Substitutions in a minibinder against a THD domain-containing protein from Pocillopora

The surface that this binder covered had two parts: a largely hydrophobic face of a helix near the target's amino terminus, and a set of strands displaying aromatic side chains, with polar and charged residues around them. The target was a THD domain-containing protein from the coral Pocillopora, and the sequence used may be just one domain of it.

The target sequence was: MTLLEVKILLSCVFLIYTNVEAARSPKVHRQPLAHIEATEKKLTDYRVGQAIKDWDAGNVHSHLEGGMKYSNGRLIVPQDGEYYVYAQLYFRSSGRVLILKNHHEVITILQHSHNVPEGPHYAGGVFYFKAYDTIELQTARPVSLYMSSFHSYFGAFLIQ

The starting design, a minibinder of 63 residues, was: DKIRQIIRLIREALRIMRIILRAARRENRRRGGKNKKVRVLIFFLLQKLLDIYSTKIAKILNN

In silico complex, binder last:
Amino acid sequence: MTLLEVKILLSCVFLIYTNVEAARSPKVHRQPLAHIEATEKKLTDYRVGQAIKDWDAGNVHSHLEGGMKYSNGRLIVPQDGEYYVYAQLYFRSSGRVLILKNHHEVITILQHSHNVPEGPHYAGGVFYFKAYDTIELQTARPVSLYMSSFHSYFGAFLIQ
Amino acid sequence: DKIRQIIRLIREALRIMRIILRAARRENRRRGGKNKKVRVLIFFLLQKLLDIYSTKIAKILNN
């Protein structure tokens, strides 16, 4: 079964599920959730090993709910559980950026290759955190990123 | 075991999708019902979720 066939089938499952959920009158819940967008610093050069801190938690499009906190480039989770963690970065140069748990543990990466035109890269996955664990992005290479609200963002939310 | 793994992945993806959609509905209510940027972001996040989970499922099916 090809990747395209799986994608079509999963798309159908998603569509059916959303129609069923809409019919159920969903309850309003405030689980831990964060979505943080980049400042309007635009083209920004980072050195190797640099924590990315050019985020705007106060932007009208940025959200902190259910006890999620943001400080100094880091999200801080309020409770134990599995979180969906994601980031998008628009790369103007080749580079690699790490998503870190608790300053040091690499949970996933975003990478842009030398032979590929500039553009956005997205990474997402499910990882376990304990209360007060942190999430941050740190460069593994010198990199130029386009730091603007629509181009670069990161977030996490509790799923279990 | 392959089947159980695939079912778990589908359930996980659906849970993530539900949270995204509920957050989007809350934001749309706050902004009076029409927000072009929220719609574009939600579409993009769901497309990426689909890509991630389709890749995981396809790997299981082809092993």

The binder met this surface with two helices. On the first, A13, L14 and M17 lay against the target's helix around F14, while I16, I19 and I20 gathered around the target's F157. The second ran past the target's Y153, Y122 and Y84 and on to the start of the target's helix. All the structures and outcomes here came from computation, with a prediction rather than an assay deciding each verdict. Each candidate was made from, and compared with, the best design so far, which I will call the parent sequence.

The substitution E12->I, within the binder's first helix, strongly disfavored predicted binding. The glutamate had rested against the target's V126, close to the like charge of the target's E82, so you might have expected a hydrophobic residue to suit the spot. Yet the variant could not be placed on the target with confidence, and the old contacts did not explain why.

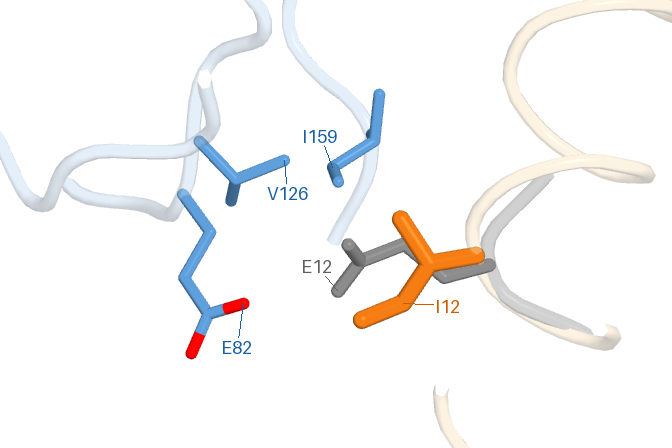
The binder's E12->I is shown with the old side chain in gray, the new one in orange, and target residues E82, V126 and I159 in blue. Dashes in these pictures mark polar contacts in a single prediction; the text counts only contacts that most of the models share.

Predicted affinity for the I16->M candidate went down sharply. The isoleucine had nestled among the target's Y84, F157 and I159, whereas methionine gave no dependable complex. Both are hydrophobic, so the site may have needed isoleucine's compact shape, which a longer, more flexible chain does not reproduce.

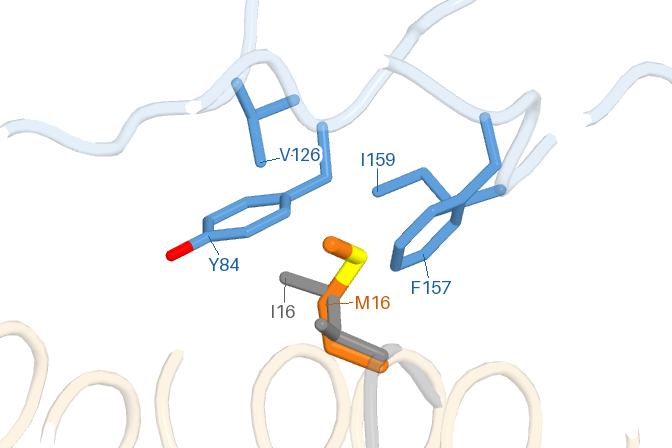
I16->M is laid onto the earlier design's pose, beside target residues Y84, V126, F157 and I159.

When L21->F/E27->V was assessed, the binder was predicted to underperform the parent sequence by a wide margin. Both first-helix positions kept their partners, 21 against the target's T18 and 27 against its H63, but the binder's R15 lost a hydrogen bond to the target's backbone at I159. The added bulk or the missing charge might have been responsible; the two could not be separated.

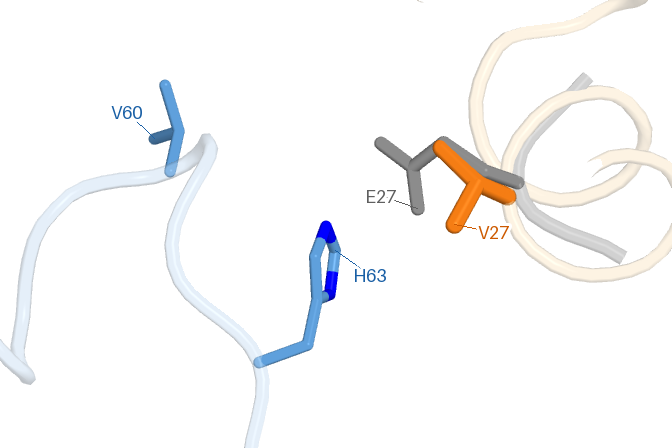
E27->V is shown near target residues V60 and H63.

With I16->L/K48->R, binding dropped steeply, according to the model. In the parent sequence, I16 occupied the hydrophobic patch around the target's F157, and K48, on the second helix, leaned on the target's Y122. Each substitution preserved chemical class while altering shape, yet together they left the binder's position uncertain.

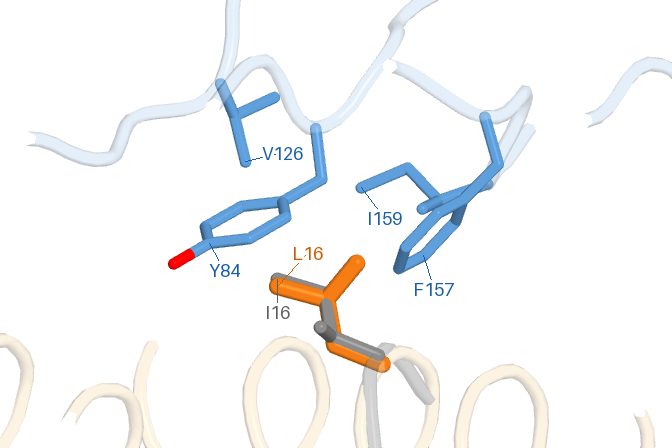
I16->L is laid onto the earlier design's pose, among target residues Y84, V126, F157 and I159.

A13->T, in the first helix, weighed heavily against predicted binding. The alanine's methyl group had sat against the target's F14, and with threonine no reliable arrangement emerged. A plausible reading is that there was little room here, and threonine's branched side chain is also less comfortable in a helix.

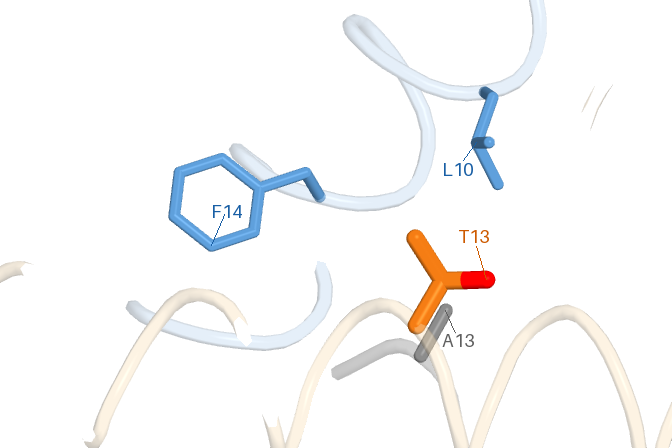
A13->T is shown beside target residues L10 and F14.

For the I19->M candidate, predicted affinity fell a long way. This first-helix isoleucine had touched the target's Q31, F157 and I159, sharing a patch with the binder's I16. The variant had no convincing placement, which suggested that hydrophobicity alone was insufficient here too.

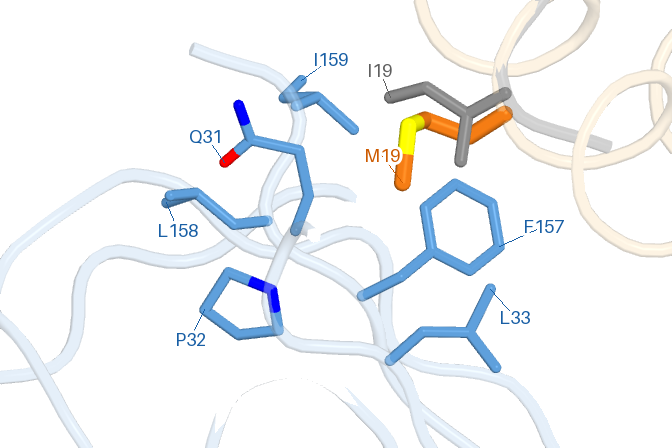
I19->M is shown with target residues including Q31, L33, F157 and I159.

On assessment, R31->Q/S54->A outperformed the parent sequence in the prediction, and both substitutions were carried forward. On the first helix, R31 had hydrogen-bonded to the target's backbone at V60, while the glutamine only grazed the target's H61. On the second, alanine kept serine's contacts with the target's V6 and K7. Alanine favors helices and may have suited that partly nonpolar surface, though neither substitution could take the credit alone. The binder's R15 lost its hydrogen bond to the target's I159 here as well, so that bond appeared dispensable.

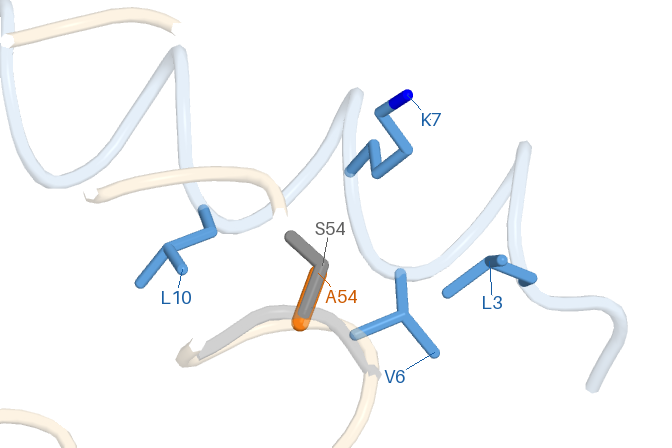
S54->A is shown against target residues L3, V6, K7 and L10.

When K48->E/I52->N was tried in the second helix, modelled binding dropped markedly. Glutamate still lay against the target's Y122, while asparagine exchanged isoleucine's packing on the target's Y122 and G124 for a hydrogen bond to the G124 backbone. The binder's F44 and L45 also lost contact with the target's Q88 and Y122, respectively. The new bond apparently could not compensate for looser packing, although the charge reversal may also have mattered.

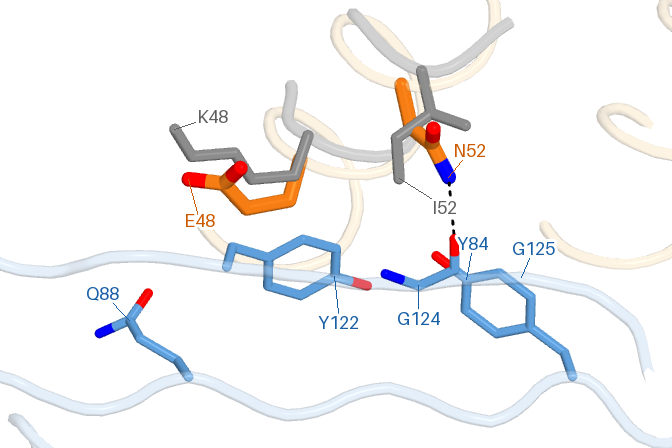
K48->E/I52->N is shown with target residues Y84, Q88, Y122, G124 and G125.

The substitution I16->T strongly disfavored binding in the prediction. No trustworthy complex remained to compare with isoleucine's fit against the target's Y84, F157 and I159. Threonine branches like isoleucine but is smaller and polar. Taken with methionine, this suggested that the site needed both the shape and the nonpolar bulk.

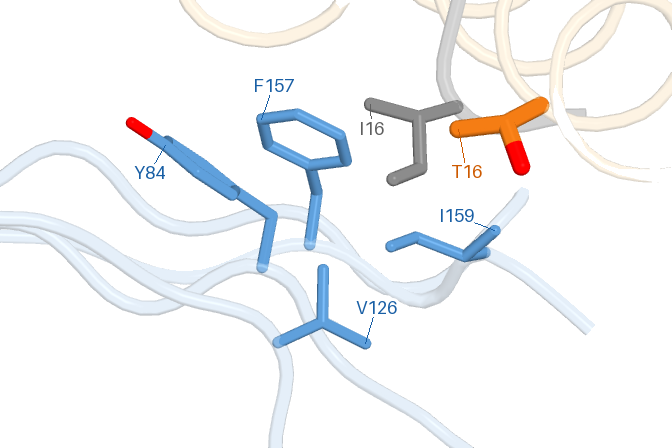
I16->T is shown among target residues Y84, V126, F157 and I159.

Predicted affinity for the I19->D candidate went far down, and the binder found no well-defined position. Aspartate would have put a charge where isoleucine had covered the target's F157 and I159. Taking a carboxylate out of water is costly, which probably contributed.

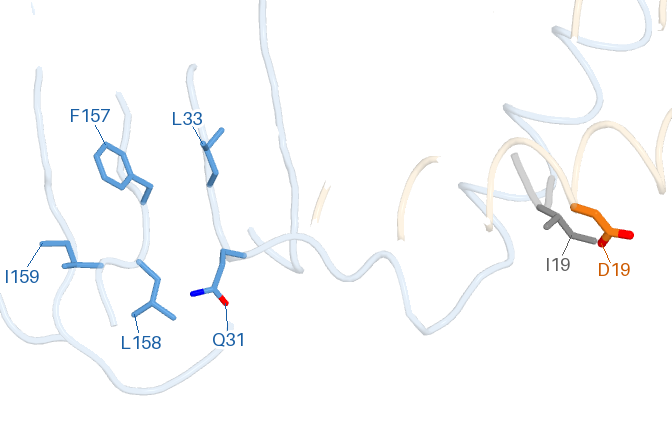
I19->D is shown beside target residues Q31, L33, F157, L158 and I159.

Assessed together, R15->N/R22->W left the binder well behind the parent sequence in computed binding. On the first helix, R15 had lain along the target's I159 and Q160, while R22 had formed a salt bridge with the target's E21 and touched its V28. Neither replacement offered arginine's charge or flexible reach, but the predicted complex was too uncertain to show which loss mattered.

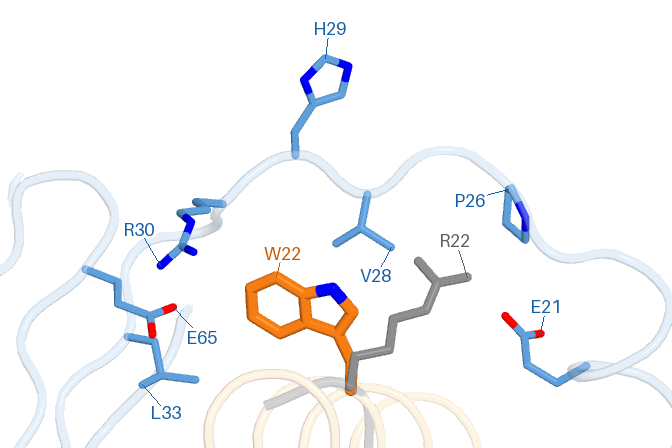
R22->W is laid onto the earlier design's pose, near target residues including E21, V28 and R30.

With I19->S, binding fell sharply in the model, and no credible pose was found. Serine was presumably too small and polar to replace isoleucine against the target's Q31, F157 and I159. Flexible, charged and small replacements had now all fared badly, pointing to a need for closely fitted hydrophobic packing.

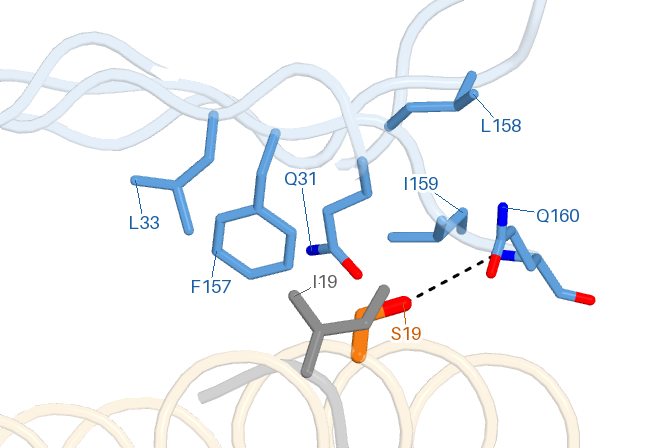
I19->S is shown with target residues including Q31, F157 and I159.

A13->Y/L61->K, with a substitution in each helix, greatly disfavored predicted binding. Tyrosine met the target's L10 in place of F14, and lysine only brushed the target's M1, where leucine had packed. The binder's M17 and L49 also parted from the target's T18 and F14, respectively, and its R22 lost the salt bridge to the target's E21, although its I57 gained contact with the target's L10. Such scattered changes suggested that the large ring had shifted the binder, but the lysine could have contributed.

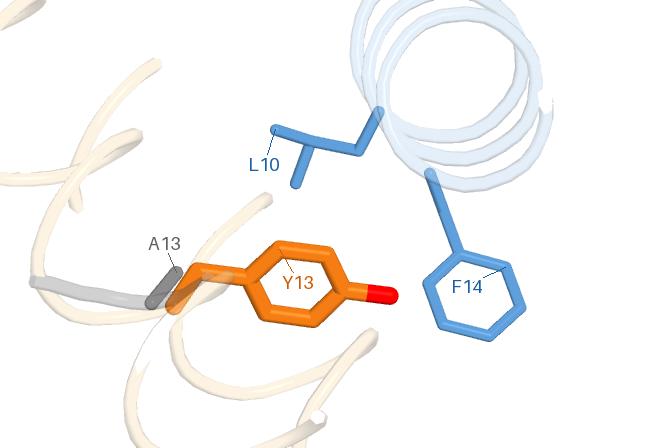
A13->Y is shown beside target residues L10 and F14.

Predicted affinity for the F44->T candidate went up, and it became the parent sequence. The phenylalanine, on the second helix, had pressed against the target's Q88, whereas threonine made only glancing contact with the target's Q88 and Y153. The binder's R15 also regained its hydrogen bond to the target's I159 backbone. Perhaps a smaller, polar residue beside that glutamine let the binder settle more comfortably, though the local contacts alone did not account for the gain.

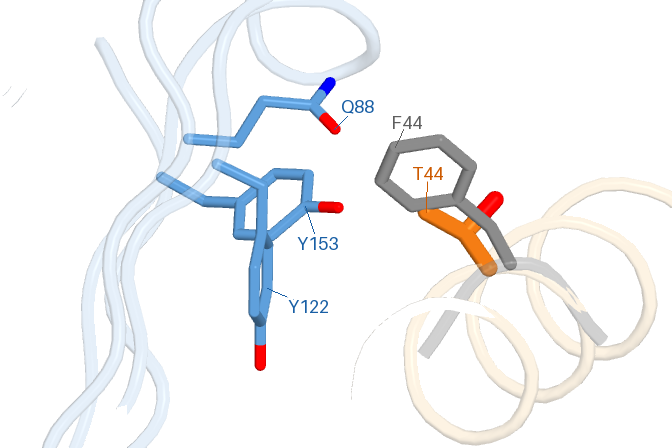
F44->T is shown near target residues Q88, Y122 and Y153.

When N35->Q/A54->F was tried, modelled binding dropped steeply. N35, in the binder's loop, had scarcely reached the target's H61, while A54 had sat against the target's V6 and K7. Neither new residue held a consistent contact. The binder's A13 and L14 also came away from the target's F14, and its M17 from the target's Y17. Phenylalanine may have been too large to fit against the target's helix, although it was not tested alone.

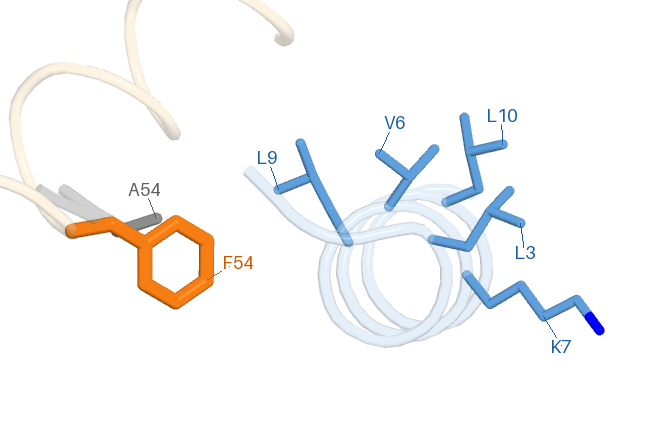
A54->F is shown with target residues L3, V6, K7, L9 and L10.

K48->L, within the second helix, strongly disfavored computed binding and left the binder without a dependable placement. Lysine can lay its long chain along an aromatic ring while keeping its charged tip in water. Its contact with the target's Y122 may have relied on that combination, which leucine lacks.

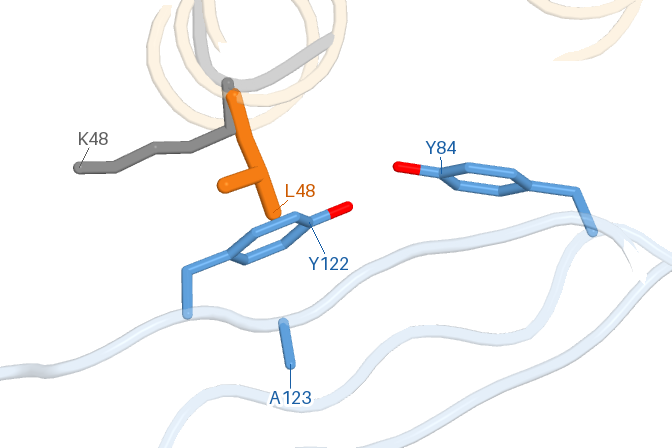
K48->L is laid onto the earlier design's pose, beside target residues Y84, Y122 and A123.

For the E12->Y/K48->M candidate, predicted affinity went down greatly. The original residues had touched the target's V126 and Y122, respectively, and the variant's pose was too doubtful to interpret. Both substitutions removed a charge, echoing the earlier single substitutions at these positions, but their effects could not be separated.

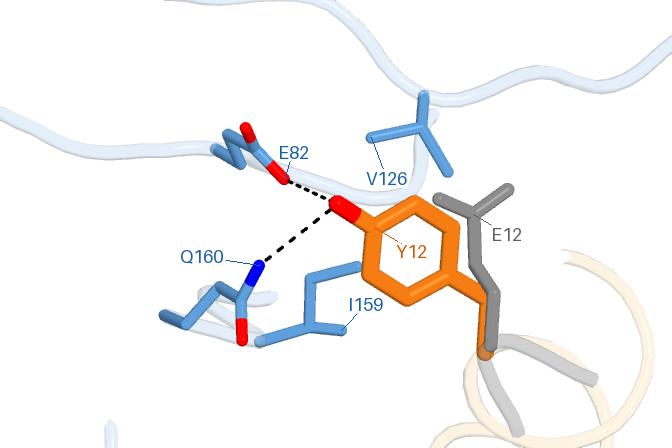
E12->Y is shown near target residues E82, V126, I159 and Q160.

The best design overall therefore carried R31->Q/F44->T/S54->A. It ranked far above the starting design in predicted binding, and its interface was modelled with confidence.

Its sequence was: DKIRQIIRLIREALRIMRIILRAARRENRRQGGKNKKVRVLIFTLLQKLLDIYATKIAKILNN

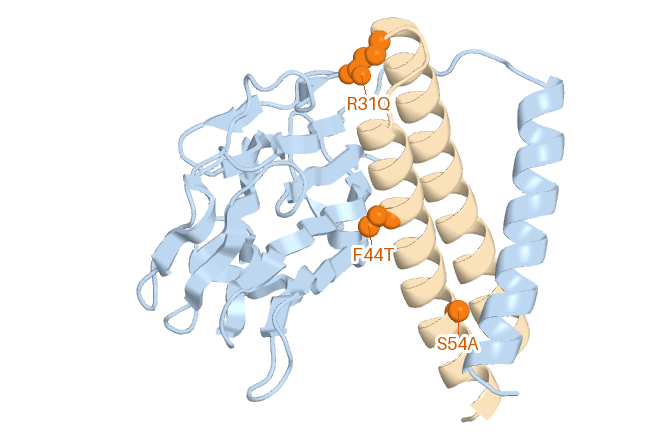
The whole final complex is shown with the target in pale blue, the binder in pale orange, and the side chains that differ from the start as orange spheres.

So what did this target want from a binder? The predictions favored isoleucine at binder positions 16 and 19, over the target's F157 and I159, where even methionine was a poor substitute. Along the target's helix they favored small residues, with alanine at binder positions 13 and 54, while the binder's L14, M17, L49 and L50 surrounded the target's F14. On the strands, they favored the binder's K48 and I52 against the target's Y122, and threonine over phenylalanine at binder position 44. The evidence for positions 52 and 54, as for glutamine at 31, came only from paired substitutions.

The predictions also favored keeping the binder's E12, despite its negatively charged neighbor, and the best design retained untested salt bridges from its K37 and D51 to the target's E37 and K7. What they argued against was reshaping the fitted isoleucines or making them polar, crowding the target's helix with aromatic rings, and assuming that a charged residue at the interface would be improved by a hydrophobic one.